User: What is the target, and where does the binder sit?

Expert: It is a bacterial YafQ family toxin from a type II toxin-antitoxin system. The site spans its N-terminus and neighboring strands and helices. All structures and outcomes here come from computation, not laboratory measurement.

User: Here is the target: MLTPEKSTQFKRDQRKAEKQGKDFAKLRDVIKLLLEEKPLPQKCVDHLLSGNWKGYRDCHIENDWVLIYKIDKSQKVLLLQRLGSHAELFG

And the starting 89-residue minibinder, our first incumbent: SEAAKEAIVQSVSDKLDAAFKKSVDAIDGKGSSLSRQIAAKEAAGEGESPEDKALKAAAGRTLMAFMQNLDDYADNKKKVLAEVMRALQ

This is the structural model for those sequences.
Amino acid sequence: MLTPEKSTQFKRDQRKAEKQGKDFAKLRDVIKLLLEEKPLPQKCVDHLLSGNWKGYRDCHIENDWVLIYKIDKSQKVLLLQRLGSHAELFG
Amino acid sequence: SEAAKEAIVQSVSDKLDAAFKKSVDAIDGKGSSLSRQIAAKEAAGEGESPEDKALKAAAGRTLMAFMQNLDDYADNKKKVLAEVMRALQ
């Protein structure tokens, strides 16, 4: 099982999502699968990012609610980097 | 020996991971049980009693506990393994 880590920005993103009333049950299900190194459902559209996000992955918790994360296999870490809408993360 | 030290560190790491998995599964088990209860009440046309509001609040607390458990586990694992490694010198 990977060790979870939250970036400083993810902590802010999490608090914002809590105030917005987002469905954290869906986020929990995704995070649990990632911690166990299991594949995400196809509906999450999990994929590699490029450019300034090289090495990070993007997955959809639900429509227009995105988790940016990275797995460091050598340290066995799941880094939770960003959480938000496409506009917030890429705009 | 170095092999014996590595086996001890791995055994402690495995126990920590197993404890974390149990904690995640317990939190998820509560959430799943609560979700089933809420869904059954909604299917029966019940869903607005004080009891139903309490169930939804408990489900919300379970989700908050999951997010906190991520932080606590990461910090605890690093501290315990560092102490074990020092003790094996």
């Amino acid at each position: 099982m990977l060790t979870p880590e939250k970036s400083t920005q993810f902590k802010r993103d999490q608090r914002k999502a809590e105030k917005q009333g987002k469905d954290f049950a869906k986020l929990r299900d995704v995070i649990k699968l990632l911690l166990e190194e299991k594949p995400l459902p196809q509906k999450c559209v999990d994929h590699l990012l490029s450019g300034n996000w090289k090495g990070y992955r993007d997955c959809h918790i639900e429509n227009d609610w995105v988790l940016i994360y990275k797995i460091d296999k050598s340290q066995k870490v799941l880094l939770l980097q960003r959480l938000g809408s496409h506009a917030e993360l890429f705009g | 020996s170095e092999a014996a030290k590595e086996a001890i560190v791995q055994s402690v790491s495995d126990k920590l991971d197993a404890a974390f998995k149990k904690s995640v599964d317990a939190i998820d088990g509560k959430g799943s049980s609560l979700s089933r209860q809420i869904a059954a009440k909604e299917a029966a046309g019940e869903g607005e009693s004080p009891e139903d509001k309490a169930l939804k609040a408990a489900a919300g607390r379970t989700l908050m506990a999951f997010m906190q458990n991520l932080d606590d586990y990461a910090d605890n694992k690093k501290k315990v393994l560092a102490e074990v490694m020092r003790a094996l010198q």

What do binder mutations F66D and A74L do together?

Expert: In helix 2, F66 rests against target R28 and I31, while A74 grazes target T3 and P4. The mutant underperforms in silico and has no reliable pose. Burying a charge may be costly, but A74L could also contribute.

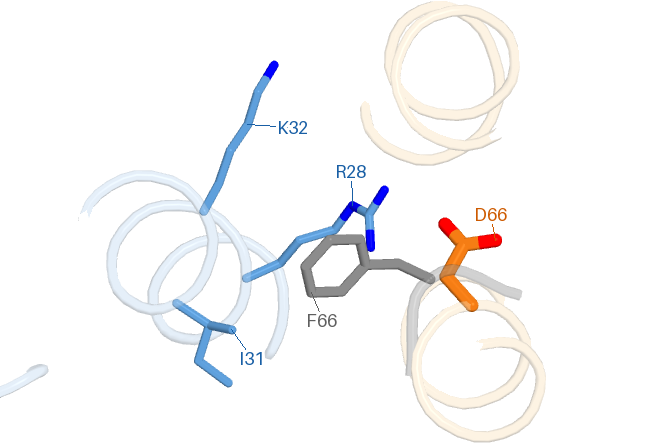
F66D near target R28, I31 and K32, with the old side chain gray, the new orange and target residues blue. The close-ups each come from a single predicted structure, whose polar contacts are dashed; the text counts only contacts that most of the models share.

User: What about Y73H?

Expert: Y73, in helix 2, lies against target T3 and P4. Histidine is predicted to stabilize the complex greatly, making this mutant the incumbent. H73 only brushes those residues, so the smaller ring may relieve crowding.

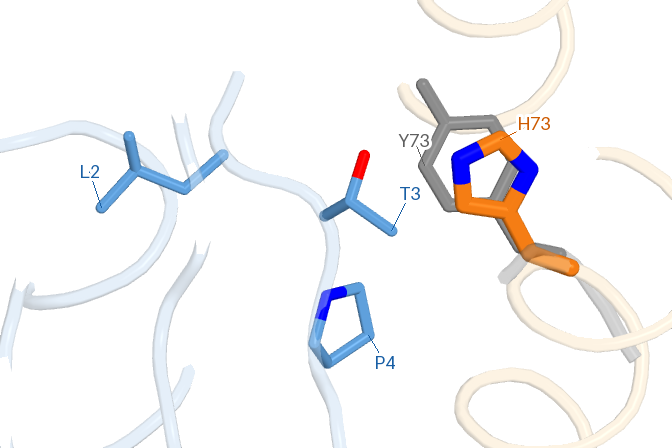
Y73H beside target L2, T3 and P4.

User: And D17V?

Expert: D17, in helix 1, lightly touches target M1 and T3. This mutant badly underperforms the incumbent in silico. No dependable pose emerges, and such slight contacts don't explain the loss.

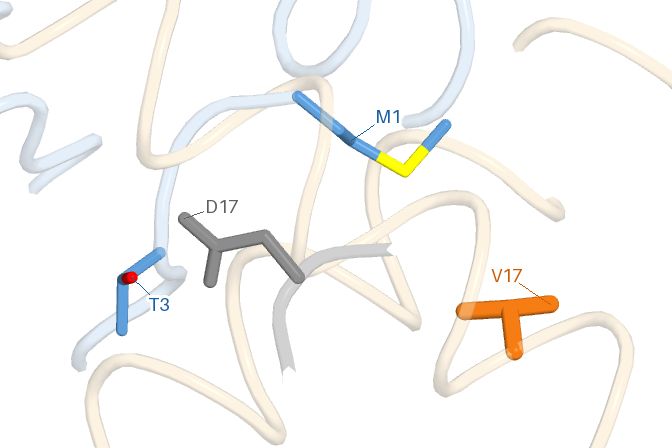
D17V overlaid on the earlier pose, near target M1 and T3.

User: How about D28G with D71N?

Expert: D28 in helix 1 forms salt bridges with target R28 and K32, as D71 in helix 2 does with target K6. The pair is predicted to destabilize the complex severely. N71 hydrogen-bonds to target K6, and binder G31 gains a backbone hydrogen bond to target R28, but these apparently cannot replace the lost charge pairing.

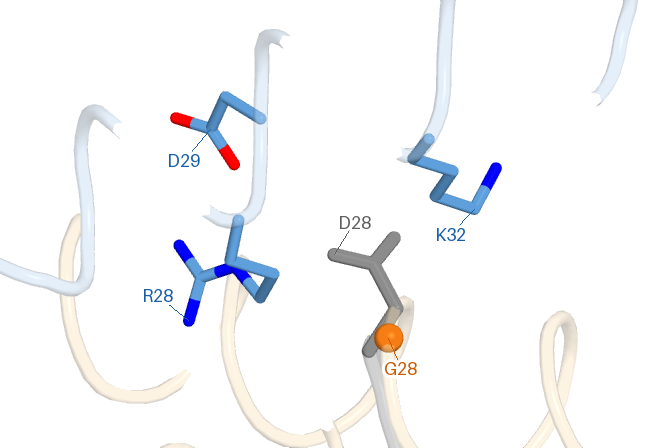
D28G near target R28, D29 and K32.

User: What happens with F20Y and L70F?

Expert: F20 in helix 1 nestles against target M1, P4 and L35; L70 in helix 2 meets target P4, K6 and I31. In silico, the mutant underperforms by a wide margin. Its placement is uncertain; this largely nonpolar patch may not accommodate an added hydroxyl, a bulkier ring, or both.

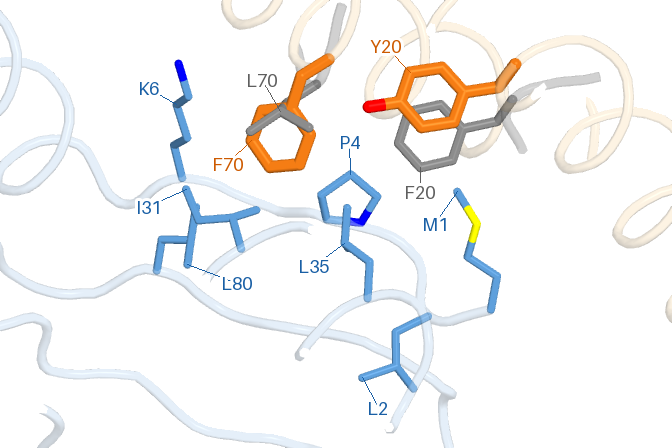
F20Y and L70F among target M1, P4, K6, I31 and L35.

User: And F20Y with K21M?

Expert: Both helix 1 residues touch target M1, with F20 also reaching P4 and L35. Strong destabilization is predicted, with no trustworthy pose. Tyrosine is again a suspect, though neither pairing isolates it.

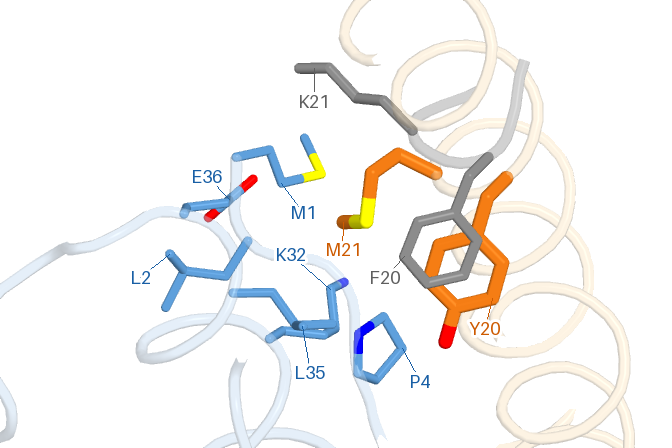
F20Y and K21M near target M1, P4, L35 and E36.

User: What about D25W with L63V?

Expert: D25 in helix 1 pairs with target K32, close to the like-charged E36. L63 in helix 2 contacts target F24, A25 and R28. The mutant underperforms heavily in silico. W25 spreads over target M1, K32, L35 and E36, but the salt bridge disappears, V63 misses target R28, and binder V24 loses target M1 and K32. Those losses probably outweigh the new packing.

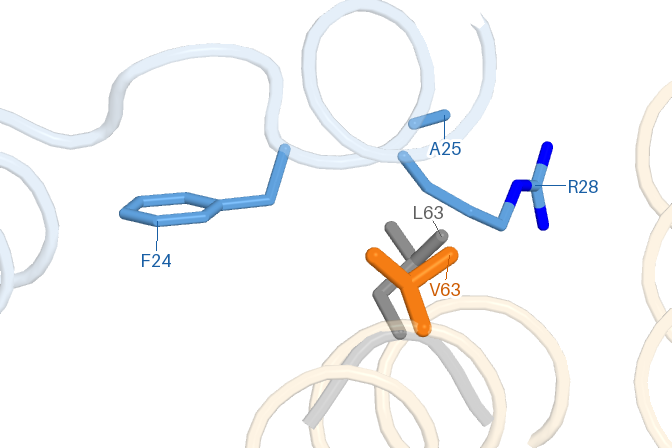
L63V beside target F24, A25 and R28.

User: And S33N?

Expert: S33, in helix 1, has no persistent target contact. Predicted stability is essentially unchanged, so the incumbent stays. Asparagine finds no lasting partner either, which likely explains the indifference.

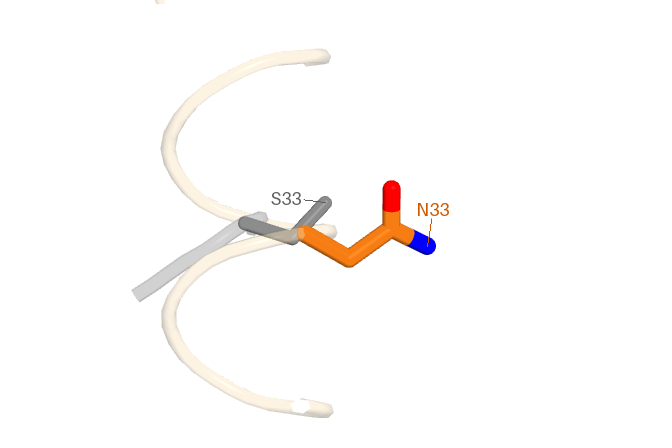
S33N, with no target residue close enough to draw.

User: What do F20L and H73F do?

Expert: F20 sits against target M1, P4 and L35, while H73 skims target T3 and P4. Together, the mutations are predicted to destabilize the complex sharply, leaving no credible pose. Leucine may underfill the patch, or phenylalanine may restore tyrosine-like crowding.

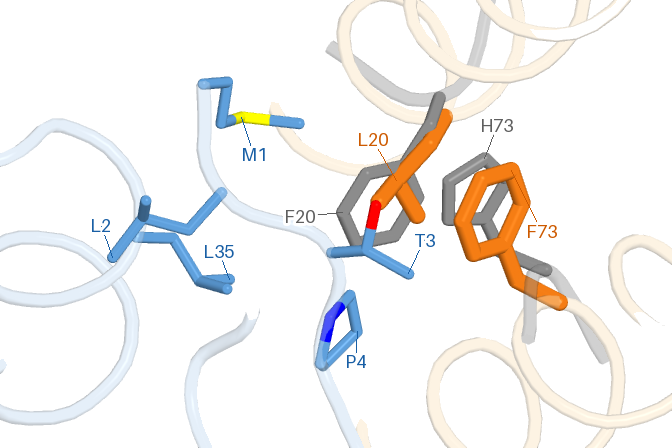
F20L and H73F near target M1, T3, P4 and L35.

User: How about F20M with M64H?

Expert: F20 covers that same patch, and M64 in helix 2 touches target E18 and F24. This mutant greatly underperforms in silico. The binder shifts, with M20 retaining only target P4 and binder M67 and L70 losing some packing. H64 hydrogen-bonds to target E18 and binder K78 pairs with target E5, seemingly too little compensation.

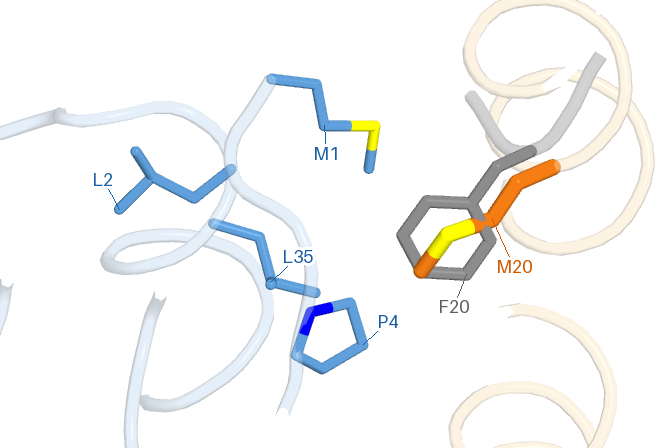
F20M near target M1, L2, P4 and L35.

User: And F66Q?

Expert: F66 leans on target R28 and I31. Glutamine is predicted to destabilize the complex substantially, and the binder cannot be placed reliably. As with aspartate, a polar group probably substitutes poorly for a ring covering isoleucine and arginine's hydrocarbon stem.

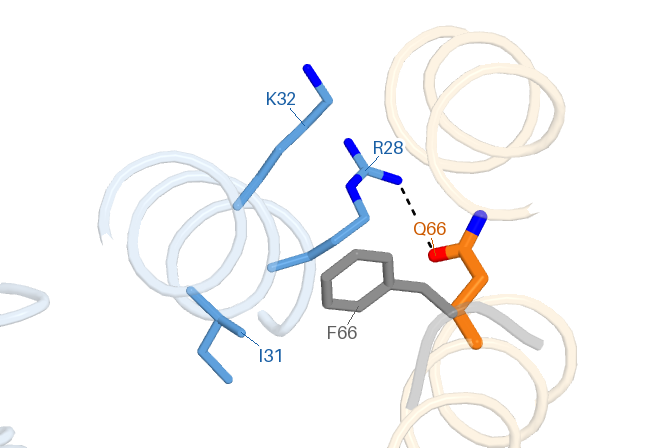
F66Q beside target R28, I31 and K32.

User: What about D17V with S32K?

Expert: In helix 1, D17 grazes target M1 and T3, while S32 has no regular partner. The mutant outperforms in silico and becomes the incumbent, retaining Y73H. V17 packs against target M1. Binder K32 forms a salt bridge with target D29 and lies along target R28, despite the positive charges of target R28 and K32. Binder H73 also gains packing and a hydrogen bond with target T3. Since D17V alone fares badly, S32K makes the difference here, plausibly by anchoring the helix. Whether valine helps alongside it is unresolved.

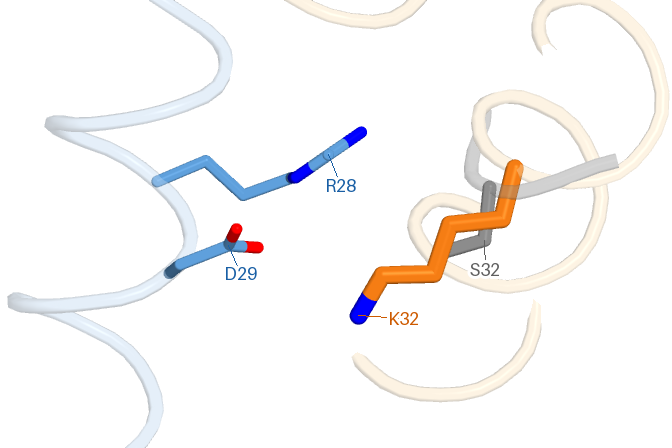
S32K beside target R28 and D29.

User: And V24L?

Expert: V24, in helix 1, touches target M1 and K32. A large destabilization is predicted. The pose moves, L24 makes no lasting contact, and binder K32 loses its bridge to target D29. Leucine may be too long for this gap.

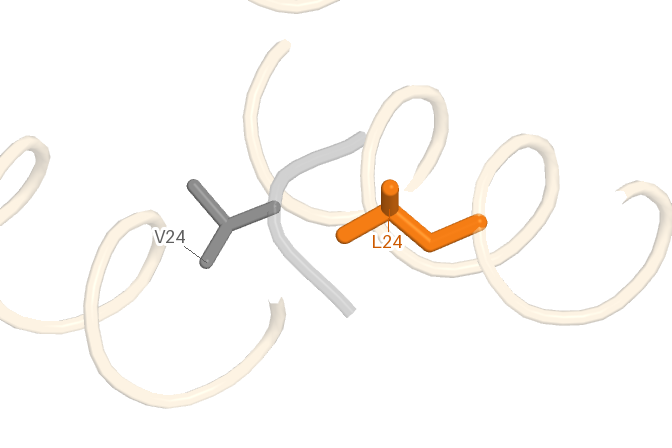
V24L with the old binder overlaid on the new pose and no target residue close enough to draw.

User: What does A74G do?

Expert: A74 makes only glancing contact with target T3 and P4. In silico, glycine underperforms severely and yields no convincing pose. The contacts don't explain this, though glycine's flexibility could weaken helix 2.

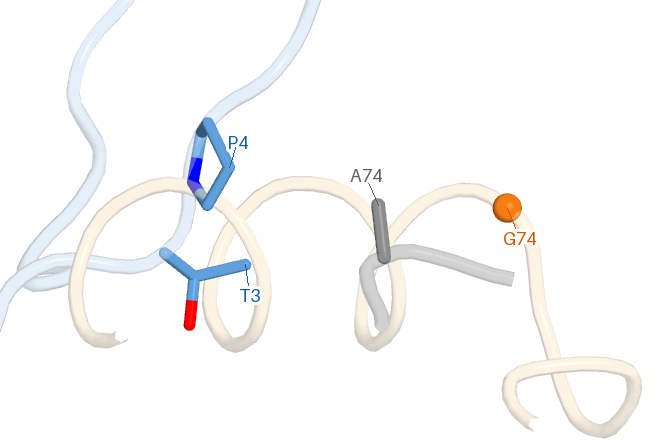
A74G overlaid on the earlier pose, near target T3 and P4.

User: And A74K?

Expert: This replaces the same alanine beside target T3 and P4. It too is predicted to destabilize the complex greatly. The binder shifts, K74 finds no steady partner, and target T3 loses its hydrogen bond with binder H73 and packing with binder K77. Taken with glycine and the leucine-containing mutant, this suggests a need for something small and helix-forming.

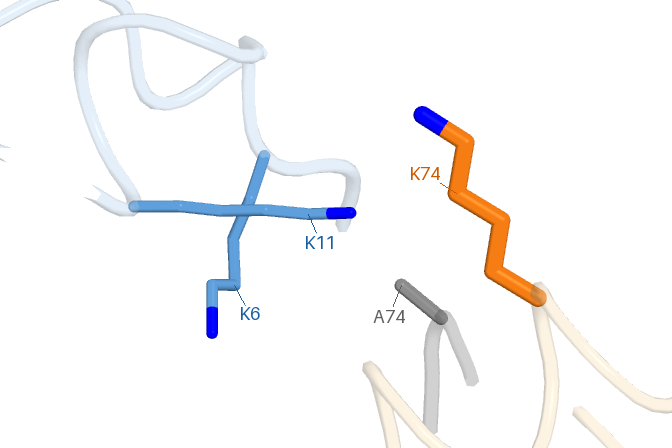
A74K with the old binder overlaid on the new pose, near target K6 and K11.

User: What about M67K?

Expert: M67, in helix 2, sits among target F10, Q14, F24, L27 and I31 and makes a backbone hydrogen bond with target K6. Lysine underperforms drastically in silico. No reliable pose results, probably because this mostly hydrophobic pocket disfavors a buried charge.

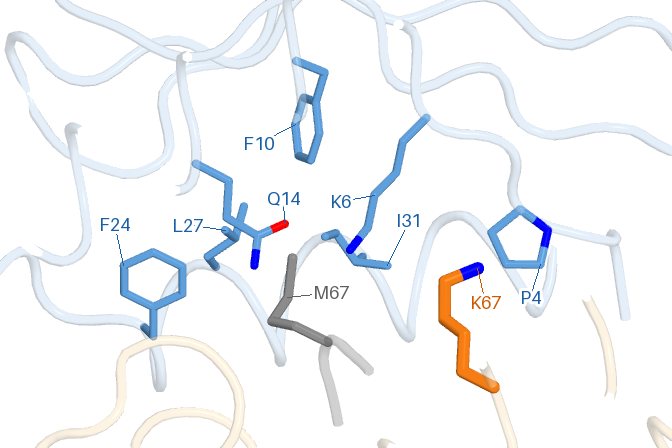
M67K overlaid on the earlier pose, among target K6, F10, Q14, F24, L27 and I31.

User: Which design comes out best?

Expert: The mutant carrying D17V, S32K and Y73H, which far outperforms the start in silico and has a confidently predicted interface.

Its sequence is: SEAAKEAIVQSVSDKLVAAFKKSVDAIDGKGKSLSRQIAAKEAAGEGESPEDKALKAAAGRTLMAFMQNLDDHADNKKKVLAEVMRALQ

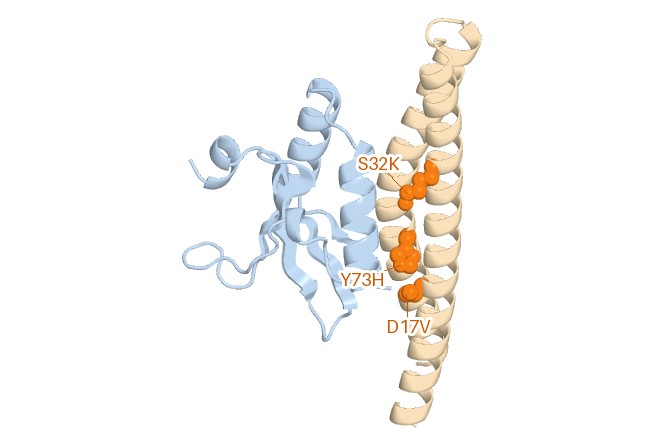
The final complex, with the target pale blue, the binder pale orange and the D17V, S32K and Y73H side chains as orange spheres.

User: What does this target want from a binder?

Expert: The predictions favor a hydrophobic center: binder M67 in the pocket around target F10 and F24, F66 against target I31, and compact V24 near target M1. Binder F20, L63, M64 and L70 extend that surface, although their evidence comes from paired mutations.

Around it, they favor complementary charges: binder D25 and D28 facing the target's R28/K32 patch, D71 facing target K6, and lysine at binder position 32 reaching target D29. V17 is favored only in company with that lysine. Beside target T3 and P4, the preferred binder residues are histidine at 73 and alanine at 74.

They disfavor polar or charged replacements in the center, giving up salt bridges, extra bulk at binder positions 24 and 74, and glycine at 74.